The target is a LytR/AlgR family response regulator transcription factor from Paraclostridium.

Target sequence: MKIAICDDEKIYRDTVKSYIAKFSKSIDTSITIFEYDSGLKLLDDINDKDFDLIILDIVMDDIDGIETAKKIRFLDKEVCIVFLTNYSEYAIKGYGLNVYEYLLKESLNEEKLKKIILEVKKIKKLGL

Starting nanobody binder, numbered sequentially rather than by an antibody scheme: QVQLVESGGGLVQAGGSLRLSCAASGRTSSIAIMGWFRQAPGKERDIVAAIILSLDVTYYADSVKGRFTISRDNAKNTVYLQMNSLKPEDTAVYYCNAQDRFGWPWGEPNSWGQGTQVTVSS

A model of the two together, with the target as the first chain:
């Protein structure tokens, strides 16, 4: 499973990686993580990496997560997108972009992330 | 699959109130966001209000802000639109919509109800 983490703040990328590392052995799935500190850098790789899941912050410099997700959907209608953000008031702008889930950074934990990854695994295997 | 059934529309005098209901059935645990849209004759379908279910975050179009309230009842898998201080320009067919997490990519990511007519007389 290829997972992109896109957030301009390293501490949140590291938090997500830490949670994945804690449960990755127990879920019998090879996980490869790609990190991006901007939406533009993520978009450069979309066609080459064929991601299964993108964990995306909304408030970022240059291009925000909503604009990033719009551009992703123009190129890839199948990738699962999860917004992970401190700014719940902007999350509604993801309506119509087929966002899999909306999470607050303050409420994220290992079990929530494990549940999402297991659900994405089921979708991608059933769809293939 | 998610199936949506709207109810609660009708004829009401200007300044009156109505409460719309949207009952969801099927794979309701897969719904990420629900919204109300409206379509007046000869116009496009426009968003009215929405709720992100995991966050309880709500959105309102400027034309209804302060008059309409979206809410949900998780026990009944039902989303409501309370419409107060109704105006003739609120006259439309009101549709419920849901974005289904599992409907992707092998089906429509969105699910629509049949619509319910709201008519506000002067």
């Amino acid at each position: 499973m290829k997972i992109a983490i896109c957030d301009d703040e390293k501490i949140y990328r590291d938090t997500v990686k830490s949670y994945i590392a804690k449960f990755s052995k127990s879920i019998d799935t090879s996980i490869t993580i790609f990190e991006y500190d901007s939406g533009l850098k993520l978009l450069d790789d979309i066609n080459d990496k064929d991601f299964d899941l993108i964990i995306l912050d909304i408030v970022m410099d240059d291009i925000d997560g909503i604009e990033t997700a719009k551009k992703i959907r123009f190129l890839d209608k199948e990738v699962c997108i999860v917004f992970l953000t401190n700014y719940s008031e902007y999350a509604i702008k993801g309506y119509g972009l087929n966002v899999y889930e909306y999470l607050l950074k303050e409420s994220l934990n290992e079990e929530k992330l494990k549940k999402i990854i297991l659900e994405v695994k089921k979708i991608k295997k059933l769809g293939l | 699959q998610v199936q949506l059934v709207e109810s609660g529309g009708g004829l009401v005098q200007a300044g009156g109130s109505l409460r719309l209901s949207c009952a969801a059935s099927g794979r309701t645990s897969s719904i990420a966001i629900m919204g109300w849209f409206r379509q007046a004759p000869g116009k496009e379908r426009d968003i009215v209000a929405a709720i992100i279910l995991s966050l309880d975050v709500t959105y309102y179009a400027d034309s209804v802000k302060g008059r309409f309230t979206i809410s949900r009842d998780n026990a009944k898998n039902t989303v409501y639109l309370q419409m107060n201080s109704l105006k003739p320009e609120d006259t439309a067919v009101y549709y419920c919509n849901a974005q289904d997490r599992f409907g992707w990519p092998w089906g429509e990511p969105n699910s629509w109800g049949q619509g319910t007519q709201v008519t506000v007389s002067s």

All structures and binding changes described here are computed predictions, not measurements.

## Variant 1: Smaller CDR1 side chains

Binder Ile33 packs against target Tyr95, which binder Met34 only grazes. What do Ile33Ala and Met34Val do together?

Result: Predicted affinity increases, making this the incumbent, the best design so far. Ala33 still meets target Tyr95, and binder Gln99 shifts its packing from target Asn98 onto that ring. Smaller side chains may let the tyrosine settle in better, though neither mutation is tested alone.

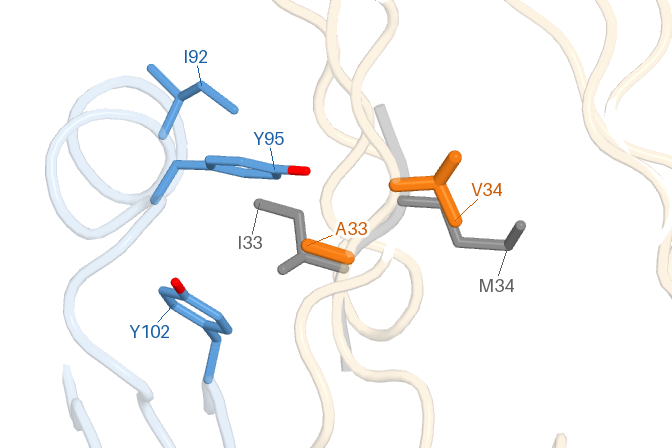
Ile33Ala and Met34Val, with old side chains gray, new ones orange, and target Ile92, Tyr95 and Tyr102 blue. Each close-up shows one of several predicted models, with close polar atoms joined by dashes; the description keeps to bonds found in a majority of the models.

## Variant 2: Positions 33, 34 and 110

Binder Ala33 touches target Tyr95, Val34 brushes it, and Asn110 has no steady partner. What follows from the reversions Ala33Ile and Val34Met, plus Asn110Asp?

Result: Predicted affinity is essentially unchanged, so the incumbent stays. Ile33 reaches target Tyr95 and Tyr102, Asp110 makes no lasting contact, and binder Leu55 loses target Leu103. Gains and losses may cancel.

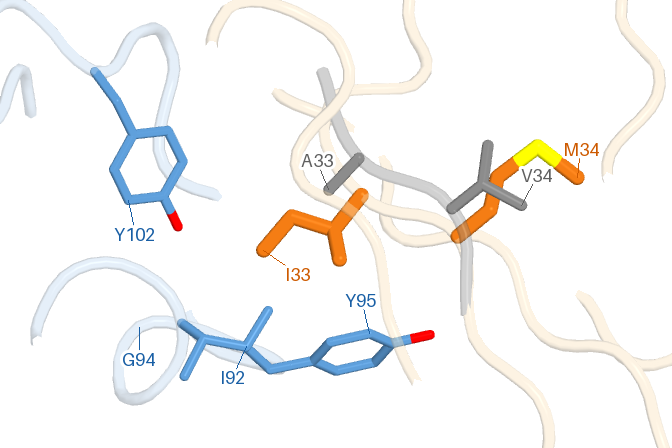
Ala33Ile and Val34Met beside target Ile92, Tyr95 and Tyr102.

## Variant 3: A CDR3 glycine

Binder Gly103 hardly reaches target Asn98. How does Gly103Ile fare?

Result: This single mutation increases predicted affinity and is kept. Ile103 lies against target Glu78, Val79 and Asn98. The backbone of binder Asp100 gains a hydrogen bond to target Asn98, and binder Trp106 meets target Gly127. The branched side chain probably fills empty space and may stiffen the loop.

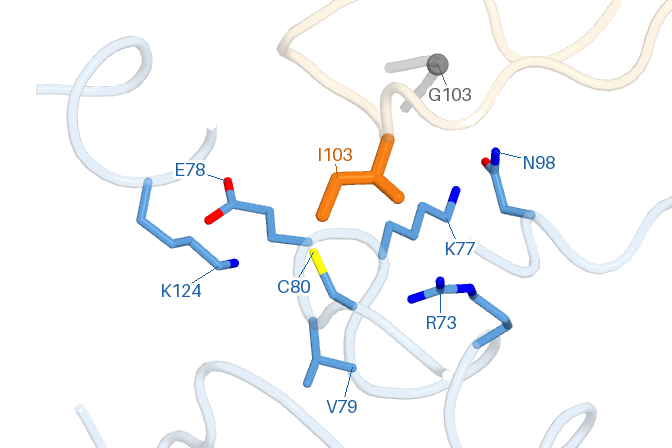
Gly103Ile among target residues including Glu78, Val79 and Asn98.

## Variant 4: Positions 52 and 99

Binder Ile52 sits against target Ile92 and Tyr102. Binder Gln99 rests on target Tyr95 and hydrogen-bonds to the backbone of target Gly96. What happens with Ile52Val and Gln99Leu?

Result: Predicted affinity decreases sharply, and no reliable binding pose emerges. Leucine cannot make glutamine's side-chain hydrogen bond, and valine offers less hydrophobic surface; either could be responsible.

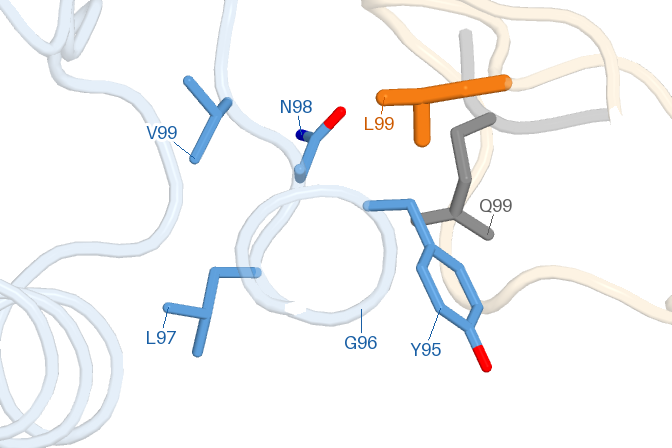
Gln99Leu with target Tyr95, Gly96 and Asn98.

## Variant 5: Two alanines

Binder Ala33 contacts target Tyr95, while binder Ala98 just skims it. What is the effect of Ala33Leu with Ala98Phe?

Result: There is a large decrease in predicted affinity, and the binder cannot be placed with confidence. Crowding near target Tyr95 is plausible. Position 33 has accommodated isoleucine, which casts more suspicion on the phenylalanine without proving it responsible.

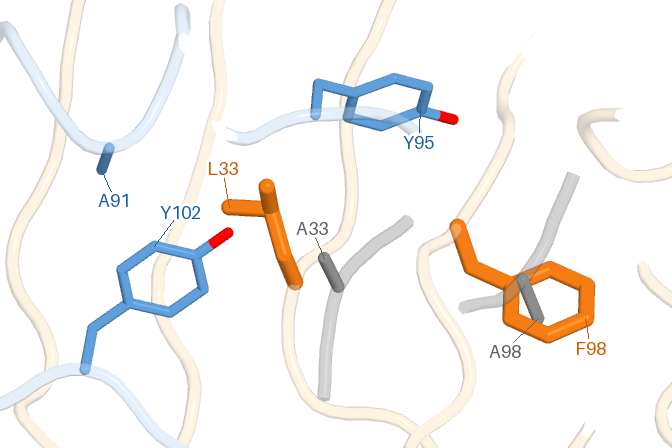
Ala33Leu and Ala98Phe near target Ala91, Tyr95 and Tyr102.

## Variant 6: Positions 52 and 101

Binder Arg101 forms a salt bridge with target Glu101, lies along target Tyr100 and hydrogen-bonds to its backbone. Binder Ile52 covers target Ile92 and Tyr102. How do Ile52Glu and Arg101Leu perform?

Result: Predicted affinity decreases steeply, leaving no trustworthy pose to inspect. The pair probably puts a charge on a hydrophobic patch while removing one that complemented the target.

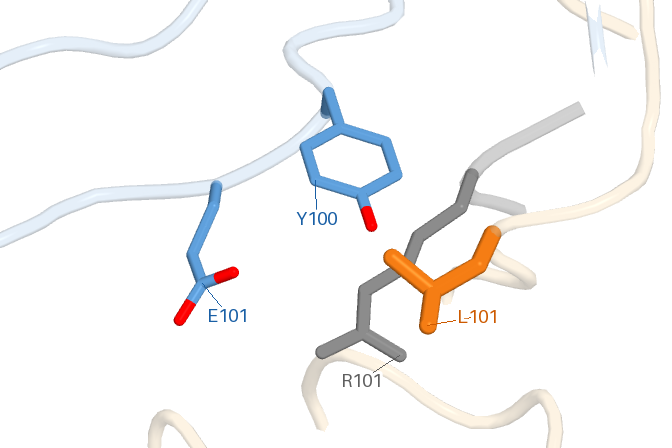
Arg101Leu beside target Tyr100 and Glu101.

## Variant 7: Positions 33, 100 and 109

Target Asn98 hydrogen-bonds to the backbone of binder Asp100 and touches binder Pro109, while binder Ala33 meets target Tyr95. What comes of Ala33Val, Asp100Trp and Pro109Leu?

Result: The pose becomes uncertain and predicted affinity decreases greatly. Adding a bulky ring and removing a rigid proline may reshape CDR3, but the three effects cannot be separated.

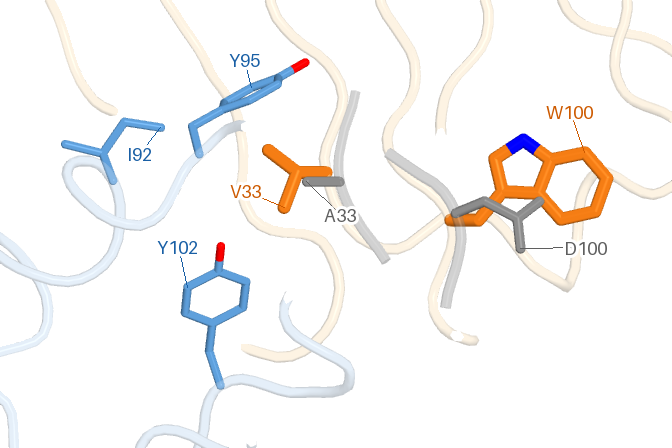
Ala33Val and Asp100Trp, with target Ile92, Tyr95 and Tyr102.

## Variant 8: Two positive charges

Binder Val57 rests against target Ser88, and binder Trp104 lightly brushes target Lys77, Glu78 and Asn98. What do Val57Lys and Trp104Arg bring?

Result: Predicted affinity decreases. Lys57 keeps target Ser88 and Arg104 finds target Leu128, but binder Asp100 and Pro109 lose their contacts with target Asn98, as does binder Trp106 with target Gly127. This suggests a less well seated CDR3.

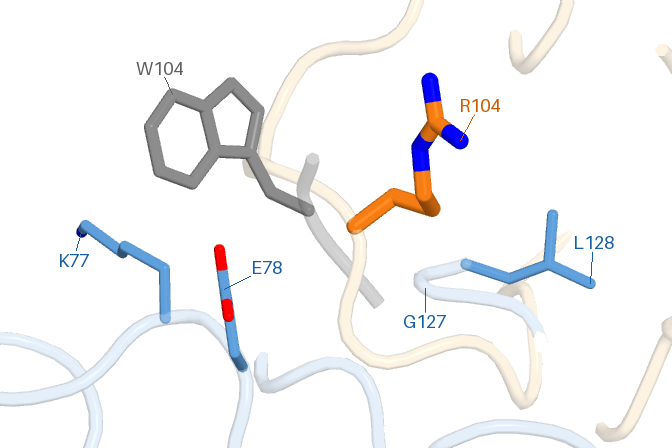
Trp104Arg with target Lys77, Glu78, Gly127 and Leu128.

## Variant 9: Positions 101 and 105

Binder Arg101 engages target Tyr100 and Glu101, and binder Pro105 leans on target Glu78. How does the design respond to Arg101Asn and Pro105Phe?

Result: Predicted affinity decreases markedly, with no dependable pose. Asparagine is short and neutral, so it cannot reproduce the salt bridge. That is a likely cost, although phenylalanine could also disturb the loop.

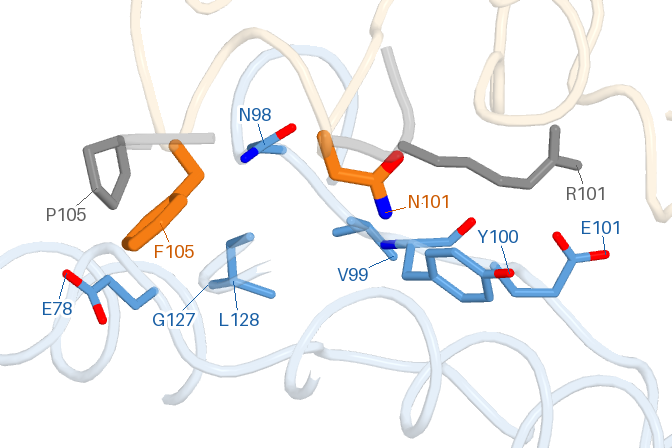
Arg101Asn and Pro105Phe with target residues including Glu78, Tyr100 and Glu101.

## Variant 10: Three hydrophobic exchanges

Binder Ala33 touches target Tyr95, and binder Ile52 touches target Ile92 and Tyr102. Binder Phe102 packs against target Ile123, its backbone hydrogen-bonding to target Asn98. What about Ala33Ile, Ile52Val and Phe102Leu?

Result: Predicted affinity decreases sharply. Ile33 and Val52 keep their partners and add others, and Leu102 still meets target Ile123. However, binder positions 100 and 102 lose their backbone bonds to target Asn98, and binder Ile103 leaves target Glu78. Losing the aromatic ring may unsettle CDR3, though Ile52Val, shared with variant 4, is also suspect.

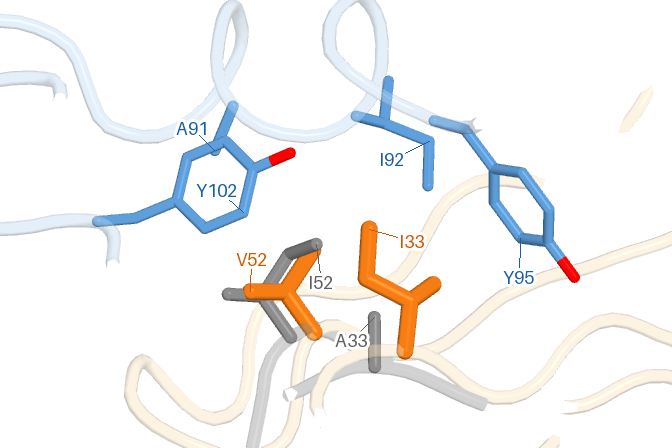
Ile52Val and Ala33Ile near target Ala91, Ile92, Tyr95 and Tyr102.

## Variant 11: Positions 100, 102 and 104

The backbones of binder Asp100 and Phe102 bond to target Asn98, and the latter's ring meets target Ile123. Binder Trp104 makes only glancing contacts. What follows from Asp100Ala, Phe102Tyr and Trp104His?

Result: Predicted affinity increases, and all three enter the incumbent. Ala100 keeps its backbone bond, binder Tyr102 retains only target Ile123, and His104 has no steady partner. Binder Asn110 gains a hydrogen bond to target Asn98. Shedding a negative charge near an acidic surface may help, but no single mutation can be credited.

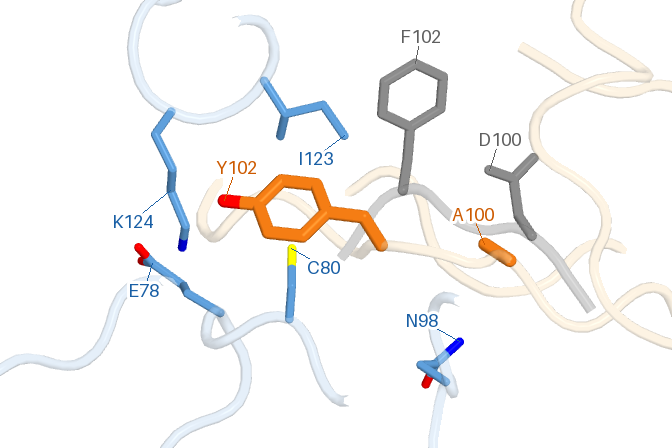
Phe102Tyr and Asp100Ala with target residues including Glu78, Asn98 and Ile123.

## Variant 12: Positions 102 and 110

Binder Tyr102 lies on target Ile123, and binder Asn110 hydrogen-bonds to target Asn98. How do Tyr102Gln and Asn110Thr fare?

Result: A large decrease in predicted affinity follows. Gln102 leaves target Ile123, touches target Asn98 and hydrogen-bonds to target Arg73 and the Glu78 backbone, while Thr110 loses contact. The new polar bonds, which must compete with water, probably cannot replace the aromatic packing.

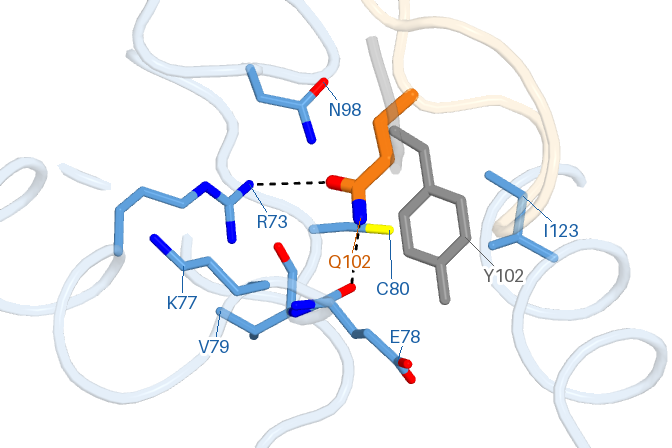
Tyr102Gln among target Arg73, Glu78, Asn98 and Ile123.

## Variant 13: Positions 53 and 105

Binder Leu53 has no lasting target contact, whereas binder Pro105 rests on target Glu78. What do Leu53Phe and Pro105Ala do?

Result: The pair increases predicted affinity and is carried forward. The Ala105 backbone hydrogen-bonds to target Glu78, plausibly because replacing proline frees an amide NH, and binder Val57 gains target Ala91. Phe53 still has no steady partner, so its contribution is unclear.

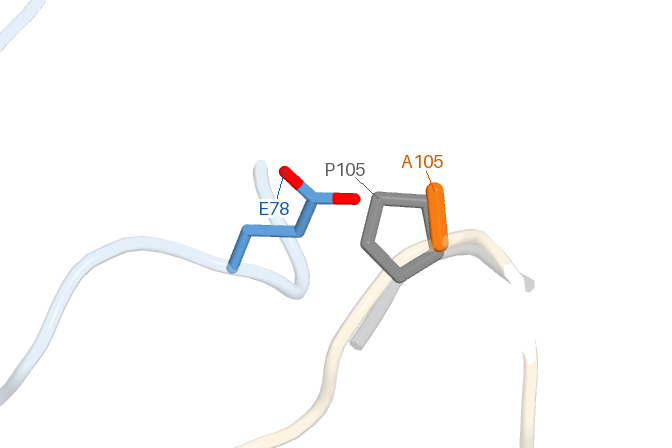
Pro105Ala beside target Glu78.

## Variant 14: Positions 54, 101 and 102

Binder Ser54 hydrogen-bonds to target Glu101 and the target Tyr102 backbone. Binder Arg101 now pairs with both target Glu101 and Glu119, and binder Tyr102 touches target Tyr100 and Ile123. What happens with Ser54Glu, Arg101Lys and Tyr102Phe?

Result: Predicted affinity decreases steeply. Glu54 gains a salt bridge to target Lys112 but loses serine's hydrogen bonds and sits close to the like-charged target Glu101. Lys101 holds neither of arginine's salt bridges, and Phe102 loses target Tyr100. A poorer charge match is the likeliest explanation.

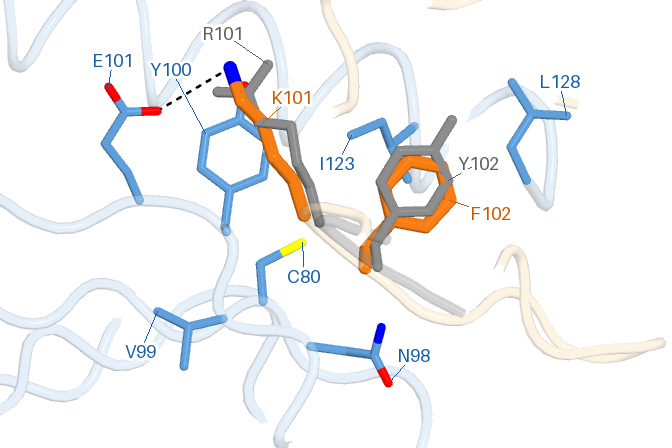
Arg101Lys and Tyr102Phe with target residues including Tyr100, Glu101 and Ile123.

## Variant 15: Moving bulk along CDR3

Binder Tyr102 spans target Tyr100 and Ile123, while binder Ile103 contacts target Asn98. What is the effect of Tyr102Gly with Ile103Trp?

Result: Predicted affinity decreases greatly. Both new residues merely graze the target, and backbone bonds from binder Ala100 and Arg101 to target Asn98 and Tyr100 disappear. A ring at 103 apparently cannot stand in for one at 102, and glycine may loosen the loop.

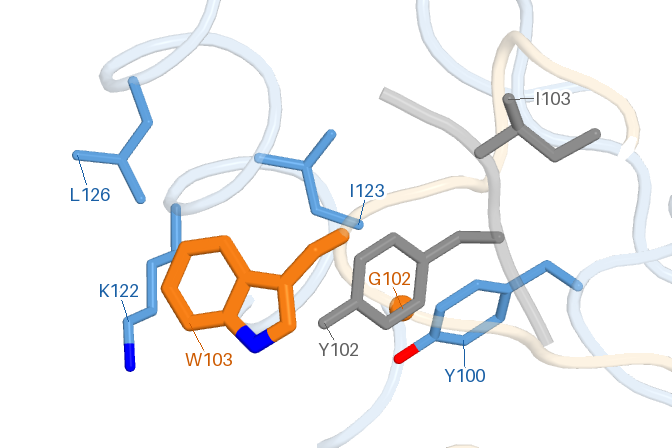
Ile103Trp and Tyr102Gly near target Tyr100 and Ile123, with the old binder laid onto the new pose.

## Variant 16: Positions 106 and 110

Binder Trp106 no longer has a steady target contact, and binder Asn110 hydrogen-bonds to target Asn98. How do Trp106Lys and Asn110Glu perform?

Result: Predicted affinity increases, giving a new incumbent. Neither new residue engages the target consistently, although the backbone of binder Pro109 gains a hydrogen bond to target Asn98. An indirect effect on the loop is possible, but the contacts do not clearly explain the gain.

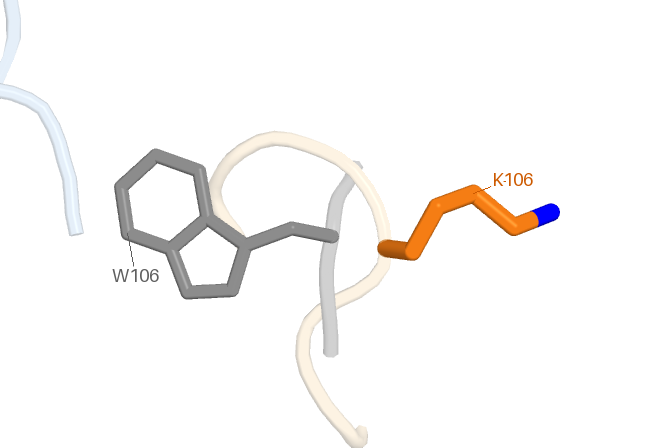
Trp106Lys, with no target residue close enough to be drawn.

## Variant 17: A larger ring at 59

Binder Tyr59 packs against target Ile92. What does Tyr59Trp do?

Result: Predicted affinity stays about level, and the incumbent keeps its tyrosine. Trp59 meets the same target residue, suggesting that either ring covers it adequately.

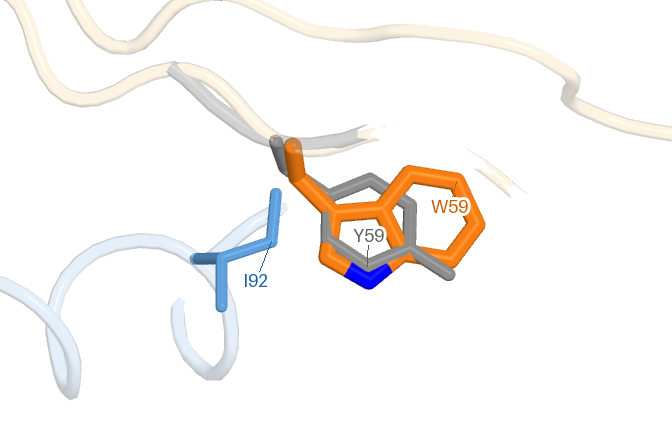
Tyr59Trp beside target Ile92.

## Variant 18: Positions 27, 59 and 97

Binder Arg27 has no steady partner, binder Tyr59 covers target Ile92, and binder Asn97 hydrogen-bonds to target Tyr95 through both backbone and side chain. What comes of Arg27Leu, Tyr59Asn and Asn97Thr?

Result: Predicted affinity decreases sharply, and no credible pose is found. Losing the ring at 59 or the amide at 97 could explain this, but neither mutation is isolated.

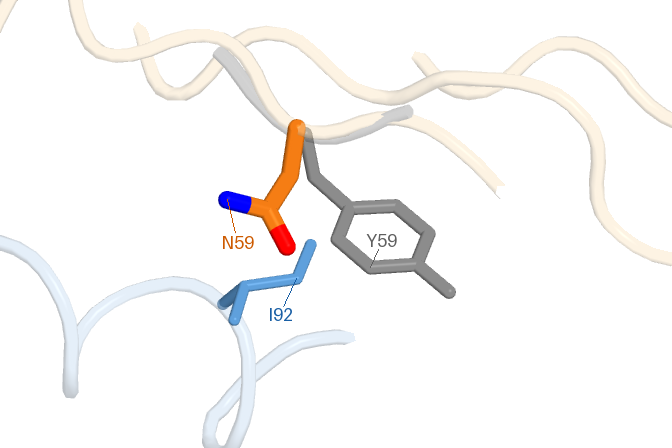
Tyr59Asn near target Ile92, with the variant laid onto the earlier design's pose.

## The final design

Variant 16 is the best overall, with a confidently modelled interface and far higher predicted affinity than the start. It carries Ile33Ala, Met34Val, Leu53Phe, Asp100Ala, Phe102Tyr, Gly103Ile, Trp104His, Pro105Ala, Trp106Lys and Asn110Glu.

Final sequence: QVQLVESGGGLVQAGGSLRLSCAASGRTSSIAAVGWFRQAPGKERDIVAAIIFSLDVTYYADSVKGRFTISRDNAKNTVYLQMNSLKPEDTAVYYCNAQARYIHAKGEPESWGQGTQVTVSS

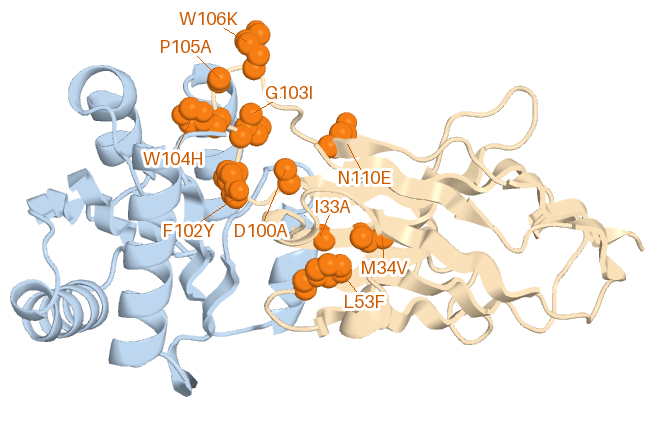
The whole final complex, with the target pale blue, the binder pale orange and side chains that differ from the start as orange spheres.

## What this target wants

The predictions favor a close fit around target Tyr95, with packing from binder Ala33, Phe37, Ala50 and Gln99 and hydrogen bonds from binder Asn97 and the Gly35 backbone. Next to it, they favor hydrophobic cover over target Ser88, Ala91, Ile92 and Tyr102, supplied by binder Ile52, Leu55, Val57 and an aromatic residue at 59. Target Glu101 is best matched by the binder's small, neutral Ser54 and by its Arg101, which also reaches target Glu119.

Elsewhere in CDR3, the favored binder has an aromatic ring at 102 against target Ile123, and isoleucine at 103, the only gain traced to a single mutation. Its backbone hydrogen-bonds to target Asn98 at Ala100 and Pro109, and to target Glu78 at Ala105.

The predictions argue against added bulk at binder positions 33 and 98 together, acidic residues at 52 or 54, removing the ring at 102, and replacing Ile52, Asn97, Gln99 or Arg101. These cautions all come from combined mutations, so each marks a likely risk whose individual cost is unknown.